The starting design is an 85-residue minibinder that lies against a largely helical surface of the mobilization protein MbpA from Wenyingzhuangia.

Target sequence: MKNYRIEIRVSLYERKLIKKNAELCGLSVSEFCRRSVNNQKIIERFTDEQIELYKSLLQYHHHFQRIGNMFSKNNPSLSLEVRELANQFKEHLKGFN

Starting binder sequence: EPPRYSFADLLRRSGEFSEEAIRRLARKVTRALNSLGNVTEPETVTVTVPLPFRDGTVLVLELTITRKPGGLLIRSRMRRVRRRQ

The two are predicted to dock like this:
């Protein structure tokens, strides 16, 4: 049934990543790609706005986590309060769709 | 023209933060996130916090957090407030 060929152009990095992932799965590159496509729901692309929302949430999660870490020794309760805030941004990432 | 300050500048100068300013920031942002987490309509909350640094510089951080379908849009502005001598 594999009588047709599809050819794609990839970067050197993408080629290495695809080969590594196929190897980890115990599959040929061709079989890995076929299974990935057949099991993936590709209905719509993320809009530029959706990508910006994701990046923004992730950026501020990291910002507040770094601030909280600064107080872990000198003010552990403040450190915990700020890191809990950082986790709230991460909670909103789970709703990204 | 005075330079613009970013959240990265805040992080770079992190050793100059007062604990009270950081606690105020954390509580204001936490309250803003809690109020936005339970609404279904578009809504924007602005959090404004002055952040004094040891060199006498005061930065006013303004975080604008907007509820959007699928997440939150977060933007920050900082402006320098010159300390009078």
């Amino acid at each position: 049934m594999k009588n047709y060929r599809i050819e794609i152009r990839v970067s050197l990095y993408e080629r290495k990543l695809i080969k590594k992932n196929a190897e980890l799965c115990g599959l040929s590159v061709s079989e890995f790609c076929r299974r990935s496509v057949n099991n993936q729901k590709i209905i719509e692309r993320f809009t530029d706005e959706q990508i910006e929302l994701y990046k923004s949430l992730l950026q501020y999660h990291h910002h507040f986590q770094r601030i909280g870490n600064m107080f872990s020794k000198n003010n552990p309760s403040l450190s915990l309060e700020v890191r809990e805030l950082a986790n709230q941004f991460k909670e909103h990432l789970k709703g990204f769709n | 023209e005075p330079p613009r300050y970013s959240f990265a500048d805040l992080l770079r100068r992190s050793g100059e933060f007062s604990e009270e300013a950081i606690r105020r920031l954390a509580r204001k942002v936490t309250r803003a996130l809690n109020s936005l987490g339970n609404v279904t309509e578009p809504e924007t909350v602005t959090v404004t916090v002055p952040l004094p640094f040891r060199d006498g510089t005061v930065l006013v951080l303004e975080l604008t957090i907007t509820r959007k379908p699928g997440g939150l849009l977060i933007r920050s502005r900082m402006r320098r407030v010159r300390r009078r001598q």

The binder's first helix meets the target between Y60 and M70, and its second covers a hydrophobic stretch that includes target F64, F71, L78, L85 and F89. Its second and third strands add salt bridges to target E49 and E52 and hydrogen bonds to target S56 and Y60. All structures and outcomes here are computed, and none has been tested by experiment. Each trial makes replacements in the working design, the best binder so far.

What happens with R23Y, where the second helix rests an arginine on target L78? The variant ranks about level and is not kept. The tyrosine touches target L78 and E81 and hydrogen-bonds to the L78 backbone, apparently an even trade.

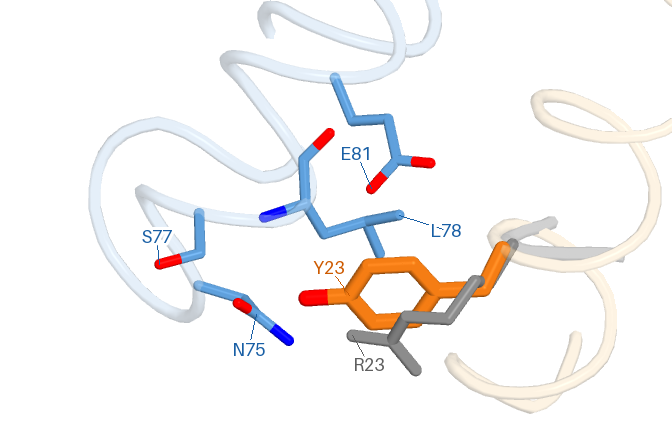
R23Y near target L78 and E81, with the old side chain gray, the new one orange and target residues blue. Dashes in these pictures mark polar contacts in a single prediction; some don't hold up in repeat predictions, and the text doesn't count them.

How about Y5L+A26V+T30S+R67Q? Loop residue Y5 has no steady partner, while A26 grazes target V82 and L85, T30 target L85 and Q88, and R67 target H92. The prediction hardly moves, and the working design stays. V26 nestles against target E81, V82 and L85, and S30 hydrogen-bonds to target Q88, so added contacts need not mean a higher rank.

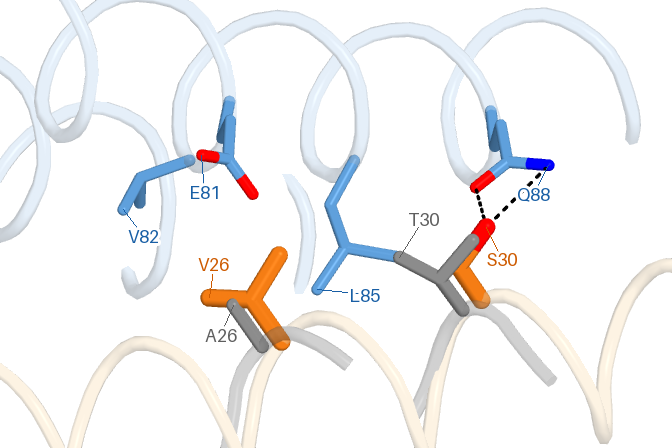
A26V+T30S beside target E81, V82, L85 and Q88.

What does E19L do to the second helix, whose glutamate lies against target F71, N75 and L78 and hydrogen-bonds to N75? It is predicted to diminish binding sharply, leaving no reliable placement. Leucine's side chain cannot make that hydrogen bond, which may be the reason.

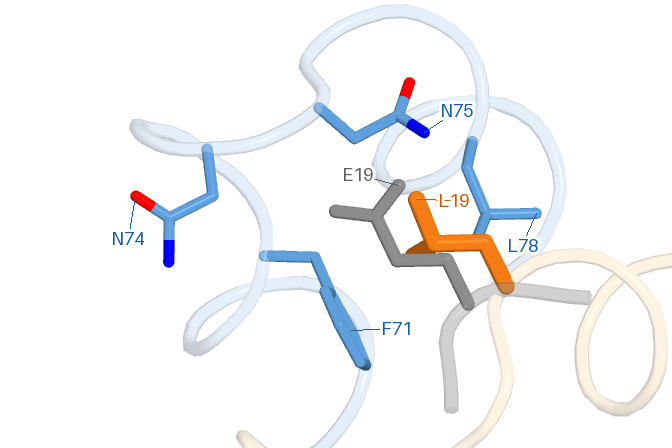
E19L with target F71, N75 and L78.

And E19F+I22F+L25W+L73R? Besides E19, this replaces I22, which touches target I67, F71 and L78; L25, on target F64; and L73, on target E52 and L53. The set ranks far lower, with no dependable pose. Three new aromatic side chains may crowd the second helix's face, though losing E19 could suffice.

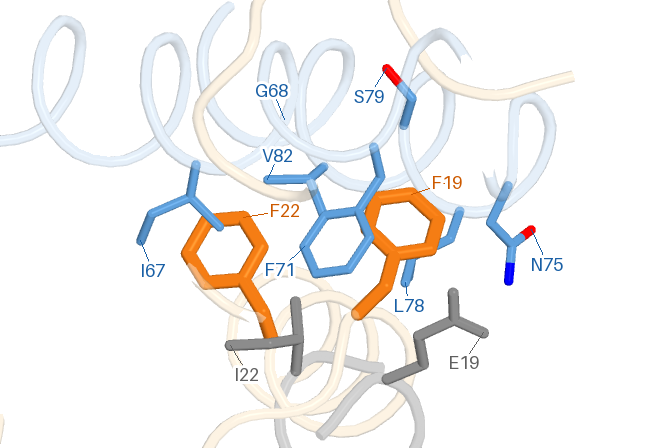
E19F+I22F overlaid on the earlier pose, near target I67, F71, N75 and L78.

What comes of R67F, at a second-strand arginine that brushes target H92? It comes out far behind in the prediction and cannot be placed with confidence. The contacts do not explain this. Glutamine is tolerated here in the second trial, so the trouble may lie in adding phenylalanine.

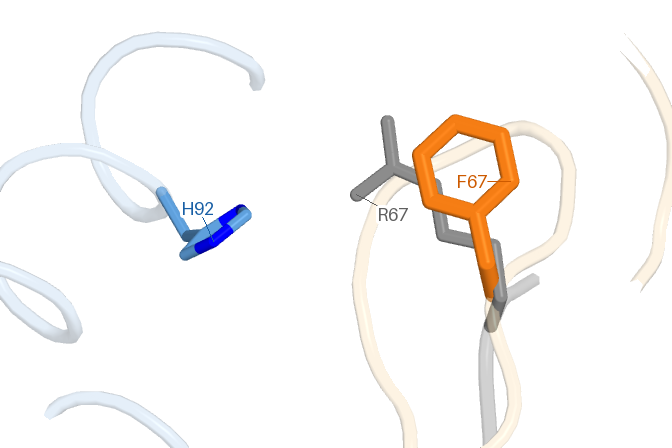
R67F next to target H92.

How does L10I+I22L+G70S+L73R compare? L10 has no steady partner and loop residue G70 skims target G95 and F96, while I22 sits on target I67, F71 and L78, and L73 on target E52 and L53. The combination ranks much lower, and its placement is unreliable. Arginine may suit target L53 poorly, or the loop may need glycine's flexibility, but no single replacement can be blamed.

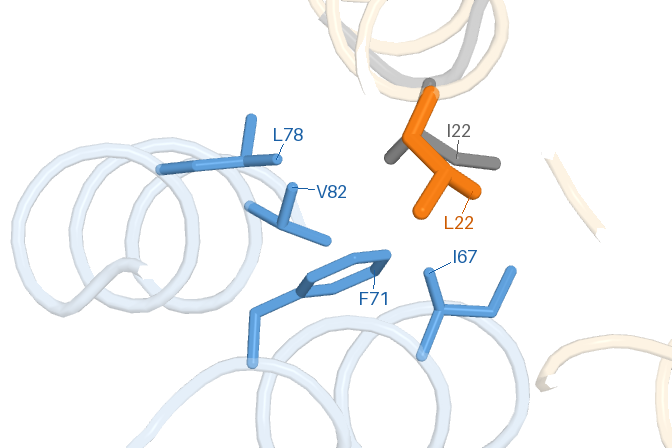
I22L overlaid on the earlier pose, with target I67, F71, L78 and V82.

What follows from V29Y, where the second helix sets a valine against target L85 and F89? Predicted binding diminishes greatly, and the pose becomes uncertain. A space that suits a compact hydrophobic group probably cannot hold a large ring with a polar tip.

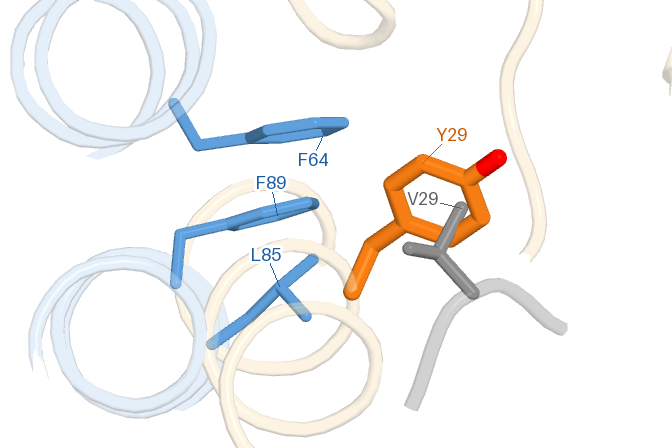
V29Y overlaid on the earlier pose, among target F64, L85 and F89.

In the first helix, F7 leans on target Y60, H63 and I67, so how does F7S fare? It ranks far lower, and no convincing arrangement emerges. Small, polar serine likely leaves bare the surface that the ring covers.

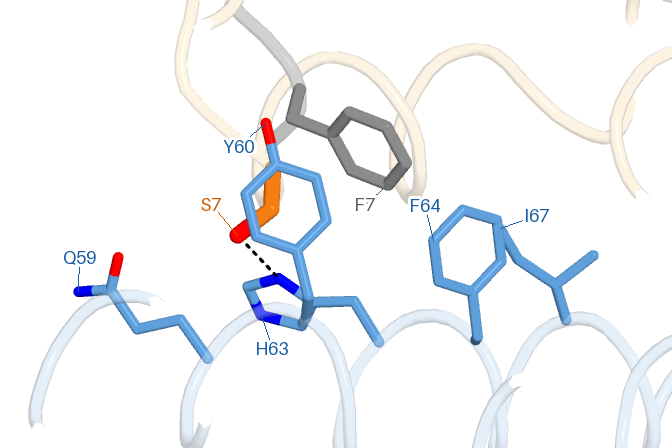
F7S facing target Y60, H63, F64 and I67.

What of E19Y, which puts a hydroxyl-bearing ring in place of the glutamate bonded to target N75? The variant falls far behind in the prediction, without a settled pose. Tyrosine can form hydrogen bonds, but presumably lacks the shape or charge that suits this spot.

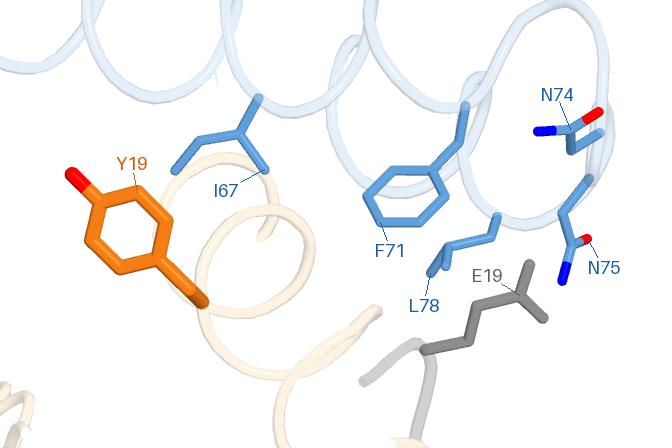
E19Y overlaid on the earlier pose, by target F71, N75 and L78.

Where does L11V lead, shortening a first-helix side chain that touches target H63, R66 and I67? It is predicted to boost binding and joins the working design. Valine keeps the same partners. Binder S14 now rests against target I67 and binder R27 against target E81, while binder F7 loses its contact with target I67. The shorter side chain may let the helices settle closer.

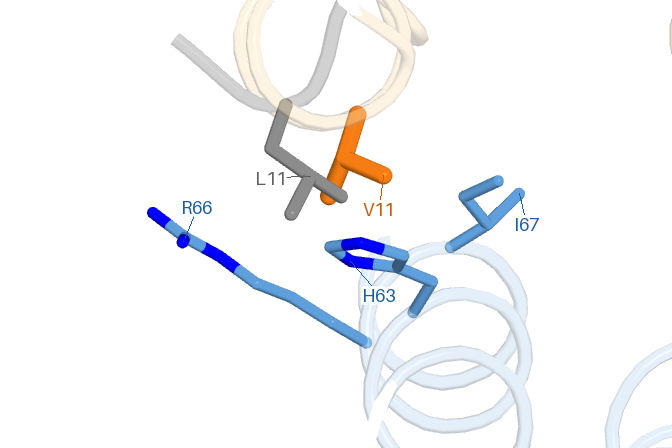
L11V against target H63, R66 and I67.

What about V11I+E19D+A26F+L33V? V11 touches target H63, R66 and I67, E19 bonds to target N75, A26 grazes target V82 and L85, and L33 lies on target Q88 and F89. This set comes out far behind the working design in the prediction, with no trustworthy pose. Aspartate may be too short to reach target N75, or phenylalanine too large for position 26, but the effects cannot be separated.

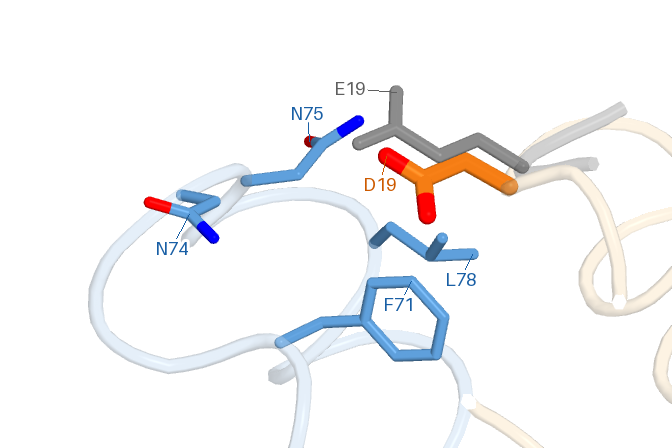
E19D overlaid on the earlier pose, near target F71, N75 and L78.

How does T30S+G37A+L63I+I74V fare? In the second helix, T30 skims target L85 and Q88, and G37 has no steady partner. In the strands, L63 touches target Y60, while I74 lies against target L57, Y60 and F89 and makes a backbone hydrogen bond to target S56. The variant ranks higher, and all four replacements enter the working design.

S30 now hydrogen-bonds to target Q88, A37 stays free, and I63 only brushes target F64. V74 gives up target L57 but keeps its other partners, and binder L72 also leaves L57. Binder N34 gains a hydrogen bond to target Q88, binder S76 a backbone hydrogen bond to target Y60, and binder R23 a contact with target E81. The smaller valine may let the strand seat better, though no replacement is isolated, and T30S also appears in a set that ranks level.

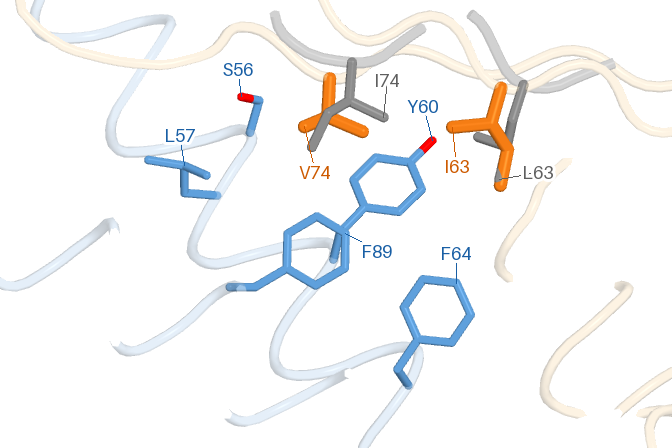
I74V+L63I with target S56, L57, Y60, F64 and F89.

What does F7M do, now that the ring touches target Y60, H63, F64 and I67? Predicted binding is essentially unchanged, and phenylalanine stays. Methionine keeps all those partners but target I67. Taken with the serine result, this suggests that hydrophobic bulk matters more here than an aromatic ring.

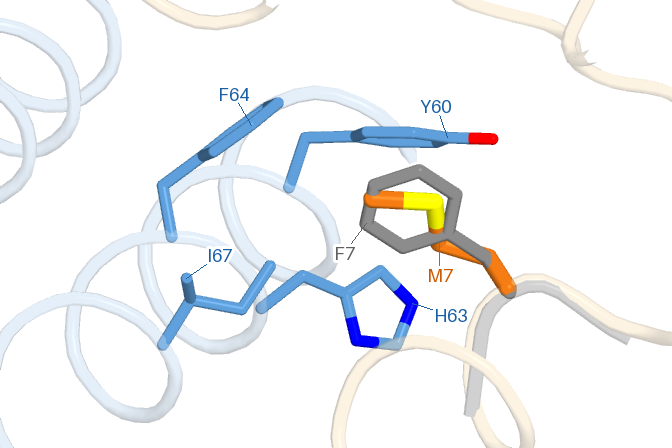
F7M against target Y60, H63, F64 and I67.

And A8H+E19I+S30H+S76Y? A8 grazes target H63, while E19, S30 and S76 hydrogen-bond to target N75, Q88 and Y60, respectively. The set is predicted to diminish binding greatly and yields no reliable arrangement. Three hydrogen-bonding side chains go at once, and three small residues give way to rings, so lost bonds and crowding are both plausible causes.

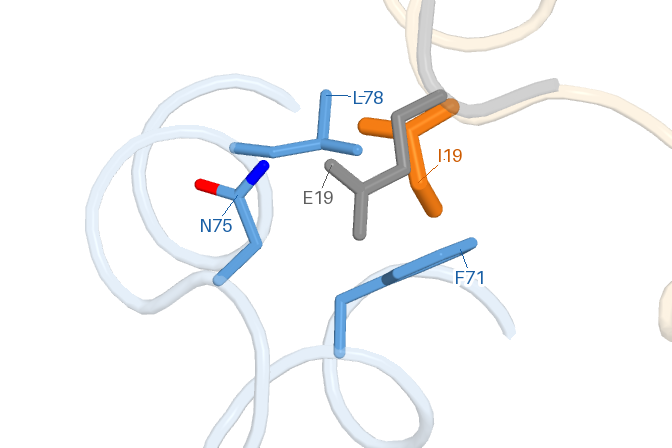
E19I overlaid on the earlier pose, beside target F71, N75 and L78.

What happens with G15P, at a first-helix glycine that lightly touches target M70 and F71? It ranks far lower. The proline finds no steady partner and the binder shifts, parting V11 from target H63, S14 from target I67 and L33 from target Q88. Proline has a constrained backbone and no amide hydrogen, so it probably distorts the helix.

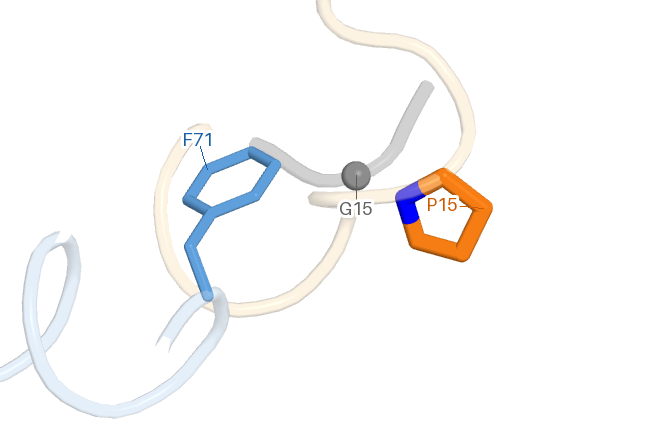
G15P near target F71.

Where does F7E+A8M+G15Q+E19H lead? F7 covers target Y60, H63, F64 and I67, A8 skims target H63, G15 brushes target M70 and F71, and E19 bonds to target N75. The prediction puts the variant far behind, with its placement in doubt. A charge against the largely hydrophobic patch under F7 is likely costly, although replacing E19 might be enough.

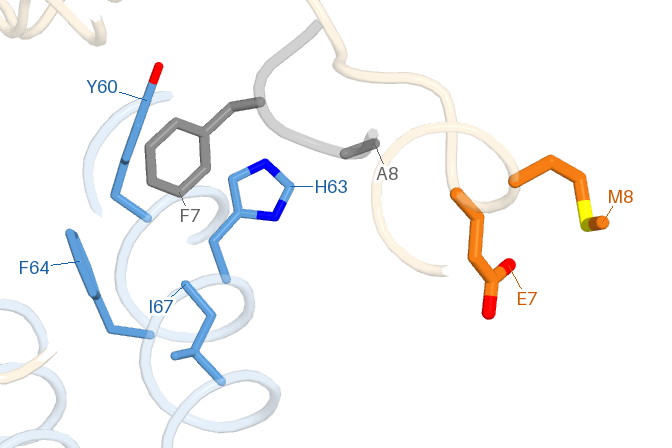
F7E+A8M overlaid on the earlier pose, facing target Y60, H63, F64 and I67.

What of V60D, at a second-strand valine with no steady target contact? It ranks about the same, and the working design is unchanged. The aspartate finds no partner either, so the charge is probably tolerated because it lies outside the interface.

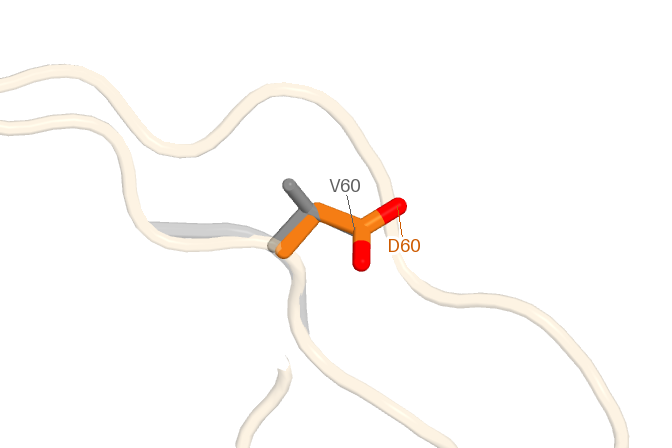
V60D, with no target residue close enough to be drawn.

How about F7Y+V11A+R23M+R75L? F7 and V11 share the patch around target H63 and I67, while R23 and R75 form salt bridges with target E81 and E52, respectively. Predicted binding diminishes sharply, and no firm pose is found. Neither methionine nor leucine can form a salt bridge, alanine offers less hydrophobic surface, and tyrosine adds a polar tip, any of which may contribute.

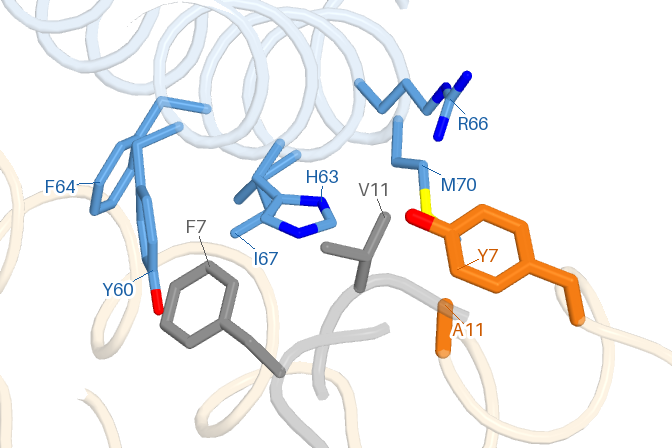
F7Y+V11A overlaid on the earlier pose, with target Y60, H63, F64, R66 and I67.

The best design overall carries L11V+T30S+G37A+L63I+I74V. It ranks far higher than the start, and its interface is predicted with confidence.

Final binder sequence: EPPRYSFADLVRRSGEFSEEAIRRLARKVSRALNSLANVTEPETVTVTVPLPFRDGTVLVLEITITRKPGGLLVRSRMRRVRRRQ

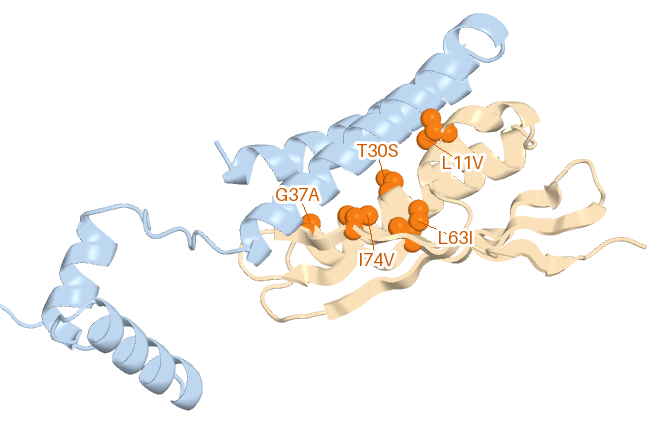
The final complex, with the target pale blue, the binder pale orange and the side chains that differ from the start as orange spheres.

What, then, does this target want from a binder? The predictions favor hydrophobic side chains of well-matched size: phenylalanine or methionine at binder position 7 against target Y60, H63 and F64, valine over leucine at 11, and a compact valine at 29 against target F64, L85 and F89. Binder I22, L25, L33, L73 and V74 complete that surface, though none is tested alone. Among polar residues, they favor glutamate at 19, bonded to target N75, as every variant lacking it ranks far lower. The best design also has hydrogen bonds from S30 and N34 to target Q88 and from the third strand to target S56 and Y60, with salt bridges from R23 and R27 to target E81, K68 to target E49 and R75 to target E52. The predictions argue against serine at 7, proline at 15, tyrosine at 29 and phenylalanine at 67, and for caution in adding bulk to the binding face.